A tryptophan with acidic neighbors marks the binding site on this target, a PadR N-terminal domain-containing transcription regulator from Micrococcales. The site is mostly helical and mixes hydrophobic surface with charged residues. The binder is a 64-residue miniprotein with three helices.

Target sequence: MVLDILVLATLQEGPLHGYELKRRVVRPSLSTVSNNSLYPALRRFEESGAVTVAVEQQEGRPARRTYSLTEVGRRQLVERISTLPAEKAANDEEFAVRFALFDQVRPEARVAVLRERLSAVEHKLATARELVAAHDAHAPASHRDLAAARLVAVLDDERRWTAELIAAEAGRADSDARGTESGAPAVARLLG

Starting binder: MSLKEELIRLARSGAHGIFFRIAVYFYRQAQRARRSGGFSERLVRSLLSMARYYLDRYLAQRRR

In silico complex, binder last:
Amino acid sequence: MVLDILVLATLQEGPLHGYELKRRVVRPSLSTVSNNSLYPALRRFEESGAVTVAVEQQEGRPARRTYSLTEVGRRQLVERISTLPAEKAANDEEFAVRFALFDQVRPEARVAVLRERLSAVEHKLATARELVAAHDAHAPASHRDLAAARLVAVLDDERRWTAELIAAEAGRADSDARGTESGAPAVARLLG
Amino acid sequence: MSLKEELIRLARSGAHGIFFRIAVYFYRQAQRARRSGGFSERLVRSLLSMARYYLDRYLAQRRR
Repeated sequence: MVLDILVLATLQEGPLHGYELKRRVVRPSLSTVSNNSLYPALRRFEESGAVTVAVEQQEGRPARRTYSLTEVGRRQLVERISTLPAEKAANDEEFAVRFALFDQVRPEARVAVLRERLSAVEHKLATARELVAAHDAHAPASHRDLAAARLVAVLDDERRWTAELIAAEAGRADSDARGTESGAPAVARLLG
Repeated sequence: MSLKEELIRLARSGAHGIFFRIAVYFYRQAQRARRSGGFSERLVRSLLSMARYYLDRYLAQRRR
């Protein structure tokens, strides 16, 4: 779940008050997660030992709550990065939050996540190709008017890129997680 | 400053963390969609909106 990864990863950077944590992880209009999902998630993390809460009483104000990540929470984060459920593997945000944190997990976990993503992309591609076939059979088509052909091209490019990532991880299986390939230097090369 | 230039500048200055990395991912996806040609501008714009959103979250967390 995207929210869970965002909360744990944000707290990995240091303890935060609930207000500040909400400001960082809750998105008003672009999130699939409601504004009311944060505190139920924090309660689950507290109950599992993933997060601790320090309560500070204040005169004339509500108590101040500071949330901190524990060792249990760090292990839960690694598990969540390492596992992309098949029903979420087509979701770009579910994949993106995991991919952004690949330097925190073993190469085997990276490959497992990429394989789930590849399988989901291949399934969408097959569906898109069926739509193209149905459209052509129903009416004469201008090649310029085939919107489904554009979708097929995008999904095929995503399939190829995901397959290339899997091959790269297999070729670098002996590289440790200290690798510069997953951090800021790789970002600069991709953008350049 | 364009989104591309801003992301490059931040990367060169050592930007890291989950929000920045997600912003870069969505920016890359927008460029790959654009490179494939004949694309719905709506799809590219949606991906760029996601990139901008996560970049803004990154910048906000750096302020006091």

The structures here are models, so every effect on binding is a prediction, not a measurement. Each trial mutates the best binder so far, called the reference, and is compared with it.

## Trial 1: R32K

Can lysine stand in for arginine in the binder's second helix?

Result: R32K is computed to be unfavorable. Binder Arg32 forms salt bridges with target Asp157 and Glu158, hydrogen-bonds to the Asp157 backbone and lies against Trp161. The variant cannot be placed reliably, but the outcome suggests that charge alone does not replace arginine's reach and flat guanidinium group.

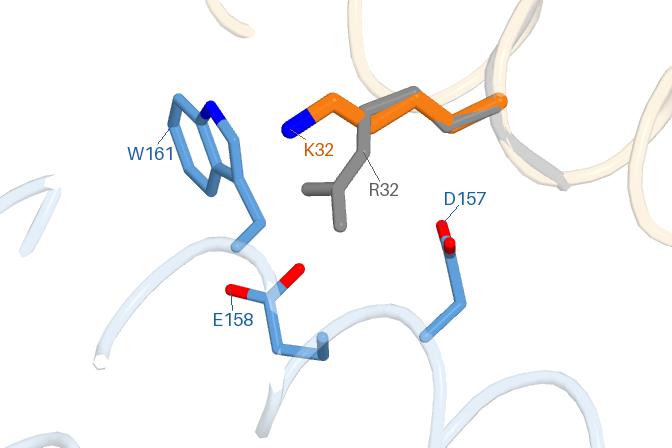
R32K overlaid on the reference pose near target Asp157, Glu158 and Trp161, with the old side chain gray, the new one orange and target residues blue. Dashes in these pictures mark polar contacts in a single prediction; the description keeps to bonds found in a majority of the models.

## Trial 2: Y25F and Q29D

What happens when the second helix loses a hydroxyl and gains an acid?

Result: The pair is computed to be unfavorable. Binder Tyr25 nestles among target Phe95, Ala96, Phe99 and Trp161, while binder Gln29 only grazes Glu158 and Trp161. No dependable pose emerges. Aspartate may be repelled by Glu158, though this trial cannot separate the mutations.

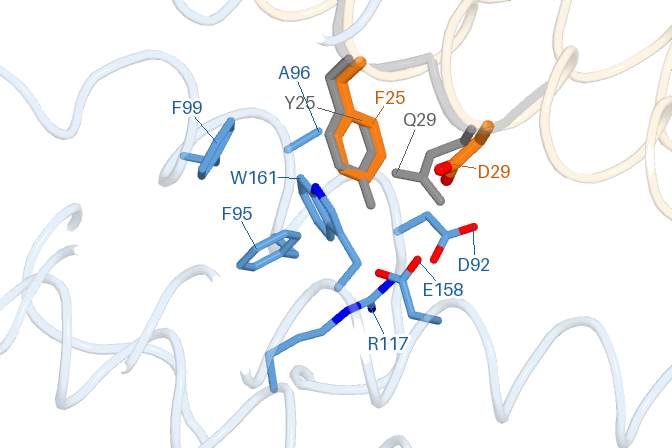
Y25F and Q29D with target Asp92, Phe95, Phe99, Glu158 and Trp161.

## Trial 3: Y54I

How does isoleucine compare with tyrosine in the third helix?

Result: The change is computed to be unfavorable. Binder Tyr54 rests against target Arg27 and Glu93 and hydrogen-bonds to the latter. Isoleucine has neither ring nor hydroxyl, so either loss could matter. Its own position is uncertain.

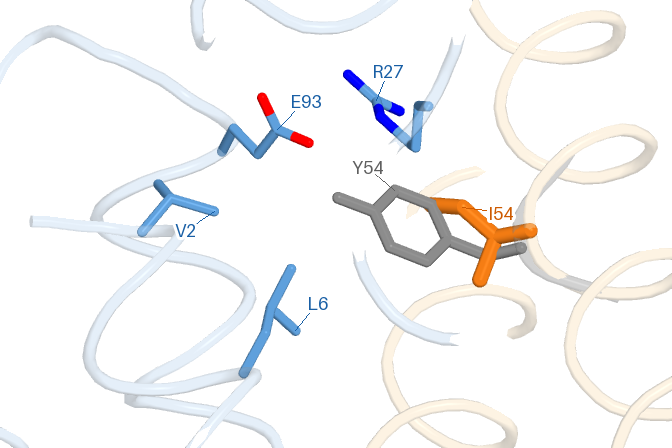
Y54I overlaid on the reference pose near target Leu6, Arg27 and Glu93.

## Trial 4: F26L

Does leucine serve as well as phenylalanine in the second helix?

Result: Leucine is computed to be unfavorable. Binder Phe26 covers target Asp92, Glu93 and Ala96, and a smaller side chain may cover that surface less well. With no trustworthy model of the variant, this remains an inference.

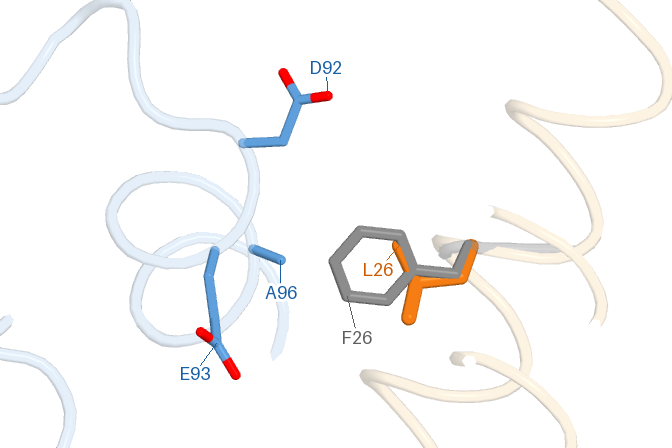
F26L overlaid on the reference pose near target Asp92, Glu93 and Ala96.

## Trial 5: R32Y and Y53F

What follows from aromatic substitutions in the second and third helices?

Result: Together they are computed to be unfavorable. Tyrosine cannot form binder Arg32's salt bridges. Binder Tyr53 touches target Arg27 and Leu30 and hydrogen-bonds to the Arg27 backbone, which phenylalanine's side chain cannot do. The pose is unresolved, and either mutation could be responsible.

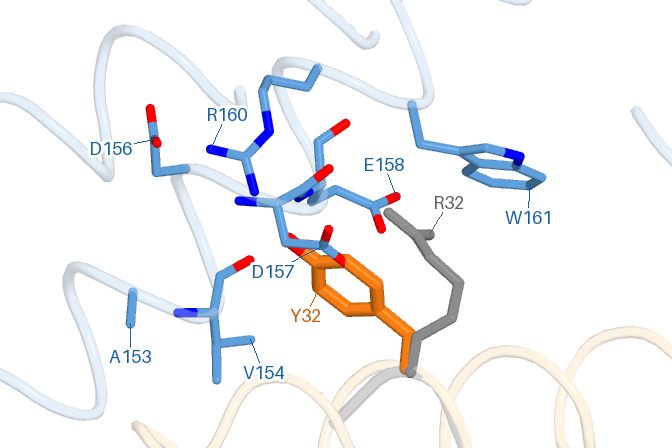
R32Y overlaid on the reference pose near target Asp157, Glu158 and Trp161.

## Trial 6: F19Y and Q61R

How does the binder fare with an added hydroxyl in the second helix and an arginine in the third?

Result: This variant is computed to be unfavorable. Binder Phe19 sits against target Leu6, Arg24 and Val25, while binder Gln61 hydrogen-bonds with Glu13 and, through its backbone, Arg24. The new placement is unclear. A hydroxyl may suit the hydrophobic patch poorly, or arginine may be repelled by Arg24.

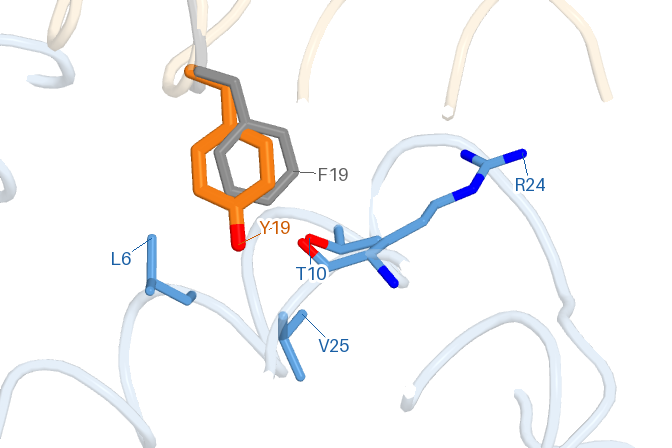
F19Y overlaid on the reference pose near target Leu6, Arg24 and Val25.

## Trial 7: Q29K

What does a positive charge do at position 29?

Result: Q29K is computed to be strongly favorable and becomes the reference. Where glutamine made only glancing contact, binder Lys29 lies against target Asp92 and forms salt bridges with it and Glu158. Pairing with these acids probably outweighs the like charge of nearby target Arg117.

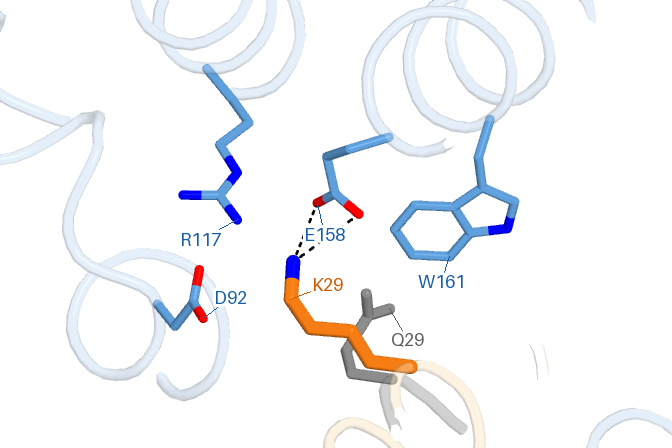
Q29K with target Asp92, Arg117, Glu158 and Trp161.

## Trial 8: K4F and K29R

What comes of phenylalanine in the first helix, combined with arginine at position 29?

Result: The combination is computed to be strongly unfavorable. Binder Lys4 only brushes target Leu191, whereas binder Lys29 links Asp92 and Glu158. The variant has no convincing pose. Bulkier arginine might fit poorly beside target Arg117, but K4F could also be the cause.

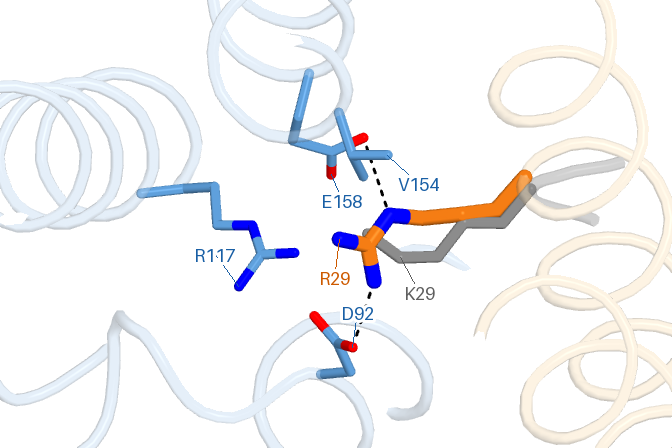
K29R with target Asp92, Arg117, Val154 and Glu158.

## Trial 9: Q61M

Does a nonpolar side chain near the end of the third helix make a difference?

Result: Q61M is computed to be neutral and is not kept. In the current reference, binder Gln61 simply leans on target Arg24, and methionine does the same. Binder Phe19 loses its contact with Arg24 at no evident cost. The amide at position 61 appears dispensable.

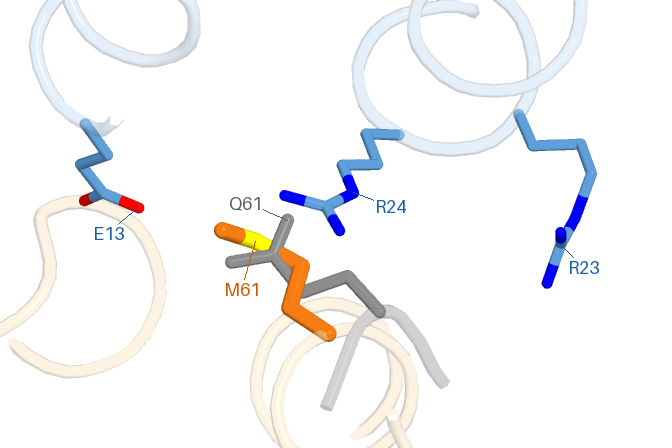
Q61M with target Glu13, Arg23 and Arg24.

## Trial 10: F20V and G37S

What is the effect of a smaller side chain in the second helix and a serine in the following loop?

Result: The pair is computed to be favorable, and both mutations carry forward. Binder Val20 does not maintain Phe20's contact with target Val187, and Ser37, like glycine, only skims Ala153. Binder Arg28 gains packing and a backbone hydrogen bond with target Leu191, while binder Ile8 loses Leu191 and Phe19 loses target Arg24. Repacking at the target's C-terminus may help, but neither mutation's own contacts explain the gain.

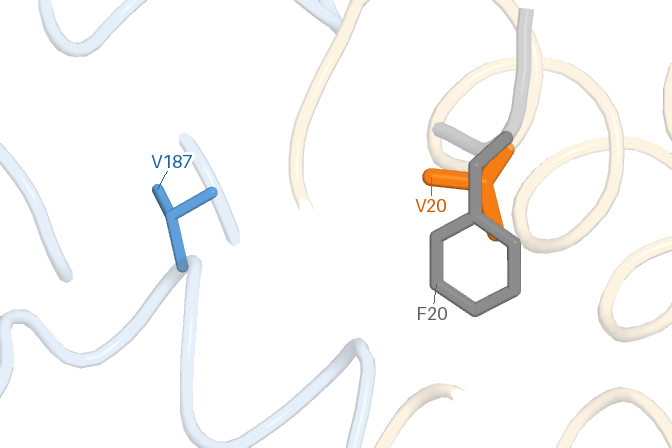
F20V with target Val187.

## Trial 11: R57E and R64K

How does the binder respond to a charge reversal in the third helix and a lysine at its tail?

Result: The changes are computed to be strongly unfavorable. Binder Arg57 hydrogen-bonds to the backbone of target Arg23, whereas glutamate only rests on Arg24. Binder Lys64 trades a faint contact with Arg23 for a salt bridge to target Glu20, and binder Phe19 loses target Val25. The missing backbone bond is a plausible cause, though it is not isolated.

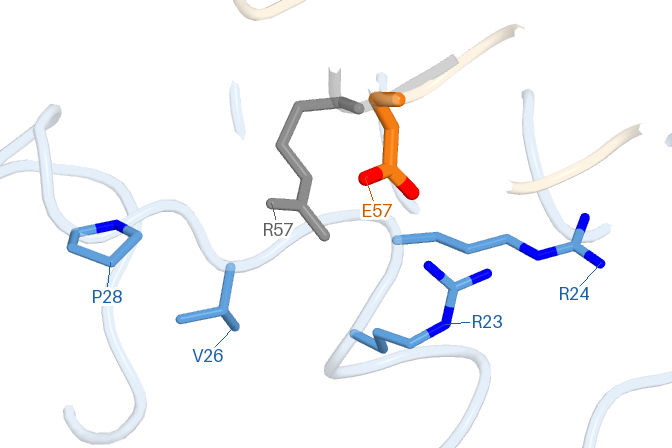
R57E with target Arg23, Arg24, Val26 and Pro28.

## Trial 12: R32Y and F39V

What does tyrosine at position 32 do alongside a valine in the loop?

Result: This pairing is computed to be strongly unfavorable. Binder Tyr32 spreads over target Asp157, Arg160, Trp161 and Glu164, hydrogen-bonding to Glu164, but arginine's salt bridges vanish. Binder Val39 meets Asp157, where Phe39 grazed Arg150. Binder Phe26 and Tyr54 also lose packing with target Glu93, as Lys29 does with Asp92. The new contacts apparently cannot offset these losses.

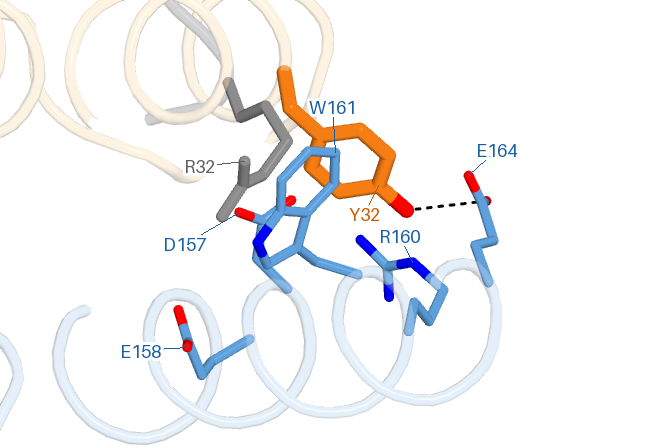
R32Y with target Asp157, Glu158, Arg160, Trp161 and Glu164.

## Trial 13: F19H and S40W

What about histidine in the second helix and tryptophan in the loop?

Result: The two are computed to be strongly unfavorable. Binder His19 gives up phenylalanine's contacts with target Leu6 and Val25, instead touching Arg24 and hydrogen-bonding to its backbone. Binder Trp40 keeps serine's contact with target Arg150 and adds Leu151, while binder Arg28 loses its bond to Leu191. As with F19Y, a more polar ring may be a poor match, but neither is tested alone.

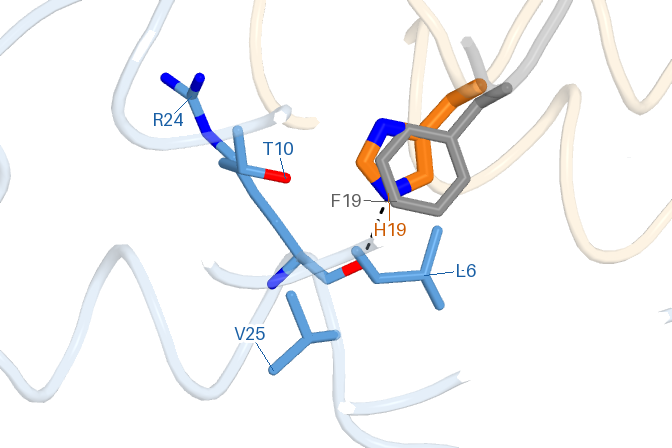
F19H with target Leu6, Thr10, Arg24 and Val25.

## Trial 14: K29D

How does aspartate at position 29 perform by itself?

Result: K29D is computed to be strongly unfavorable. It removes binder Lys29's salt bridges to target Asp92 and Glu158, and the model no longer settles on a pose. Those acids probably repel aspartate more than target Arg117 attracts it.

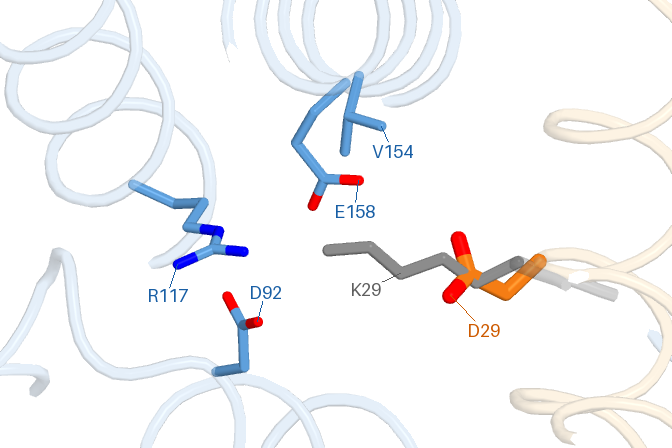
K29D with target Asp92, Arg117, Val154 and Glu158.

## Trial 15: Y25F and A60L

What happens when Y25F is paired with leucine in the third helix?

Result: The variant is computed to be favorable and becomes the reference. Binder Phe25 keeps the contacts with target Phe95, Ala96, Phe99 and Trp161, shedding the hydrogen bonds that Tyr25 has by now formed with Arg117 and Glu158. Binder Leu60 only grazes target Arg23, without Ala60's backbone hydrogen bond. These contacts do not explain the gain. They do suggest that the ring matters more than the hydroxyl, and that Q29D was the liability in trial 2.

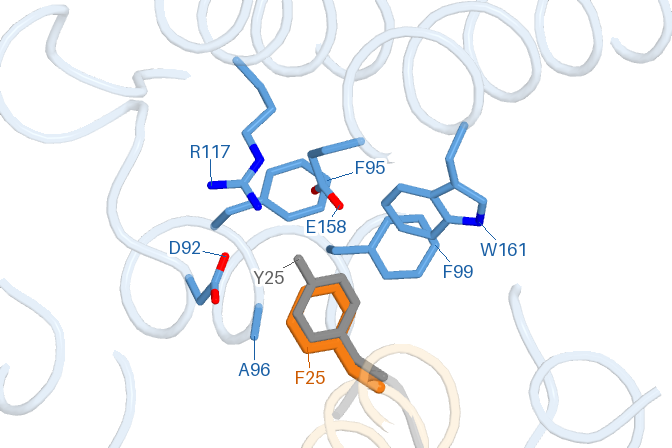
Y25F with target Phe95, Ala96, Phe99, Arg117, Glu158 and Trp161.

## Trial 16: R21N and S37G

What results from asparagine in the second helix and a return to glycine in the loop?

Result: The pair is computed to be neutral, so the reference stands. Binder Asn21 preserves arginine's packing and backbone hydrogen bond with target Ala100 but loses the salt bridge to Asp103, which seems expendable. Position 37 stays marginal beside target Ala153, hinting that F20V mattered more in trial 10.

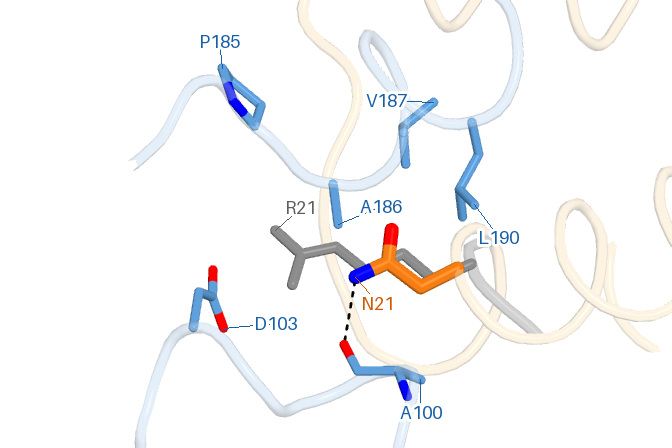
R21N with target Ala100, Asp103, Val187 and Leu190.

## Trial 17: K29R and R57L

How does arginine at position 29 fare with leucine at 57?

Result: The outcome is computed to be strongly unfavorable. Binder Arg29 keeps the salt bridges to target Asp92 and Glu158, but binder Arg32 loses its bridge to Glu158 and Phe19 loses target Leu6. Binder Leu57 forfeits arginine's hydrogen bonds to the backbone of target Arg23 and Val26. Competition for Glu158 and the lost backbone bonds are both plausible causes.

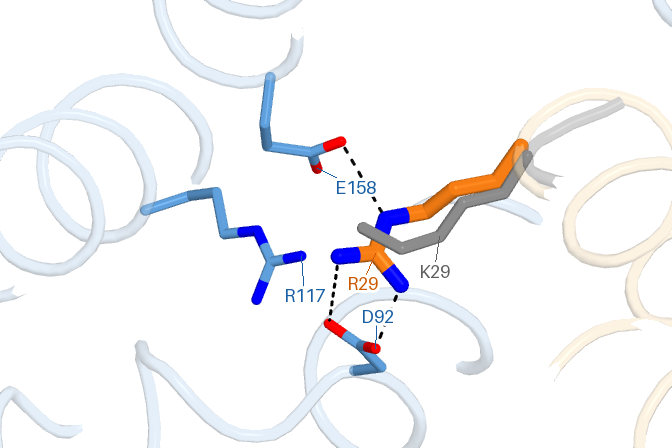
K29R with target Asp92, Arg117 and Glu158.

## Trial 18: R21N and I22L

What do asparagine and leucine do side by side in the second helix?

Result: They are computed to be neutral and are not kept. Binder Asn21 again holds target Ala100 without the Asp103 bridge, and also reaches Leu190. Binder Leu22 retains isoleucine's contacts with target Ala96 and Val97 and adds Ala100. Elsewhere, binder Ser36 gains a hydrogen bond to target Asp157 as Arg32 loses its salt bridge there. Gains and losses may roughly cancel.

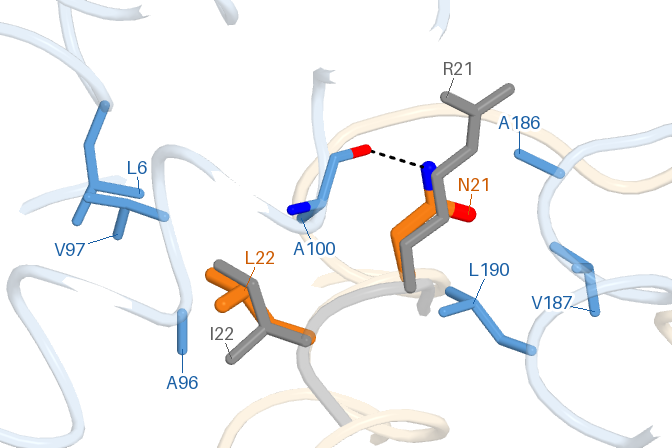
R21N and I22L with target Ala96, Val97, Ala100 and Leu190.

## What the target wants

The best design is the reference from trial 15, carrying F20V, Y25F, Q29K, G37S and A60L. It is computed to be strongly favorable relative to the start, with a confidently modeled interface.

Final binder: MSLKEELIRLARSGAHGIFVRIAVFFYRKAQRARRSSGFSERLVRSLLSMARYYLDRYLLQRRR

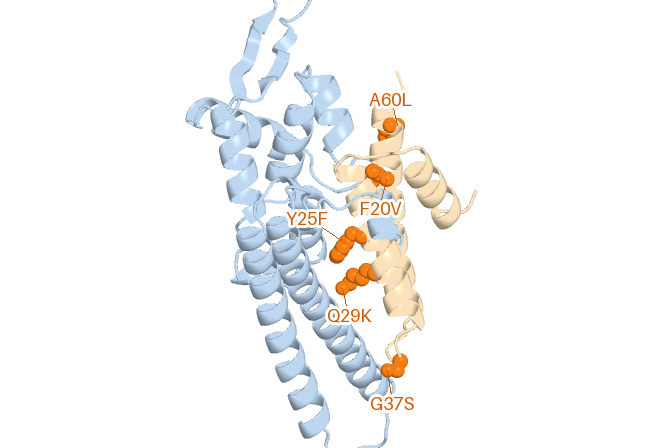
The final complex, with the target pale blue, the binder pale orange and side chains that differ from the start as orange spheres.

The predictions favor a second helix that combines hydrophobic packing with well-placed positive charge. The clearest gain is binder Lys29 between target Asp92 and Glu158, supported by binder Arg32 at Asp157, Glu158 and Trp161. Aromatic rings suit binder position 19 against target Leu6 and Val25, position 25 among Phe95, Phe99 and Trp161, and position 26 over Asp92, Glu93 and Ala96. In the third helix, they favor keeping Tyr54 for target Glu93 and Arg57 for the backbone of Arg23 and Val26.

There is more freedom at binder positions 21, 22, 37 and 61. Valine also appears sufficient at 20, and it does contact target Val187 in the final model.

The predictions argue against an acid at binder position 29, lysine at 32, and smaller aliphatic residues at 26 or 54. On weaker evidence, drawn only from paired mutations, they also disfavor arginine at 29, tyrosine at 32, more polar rings at 19 and replacing Arg57.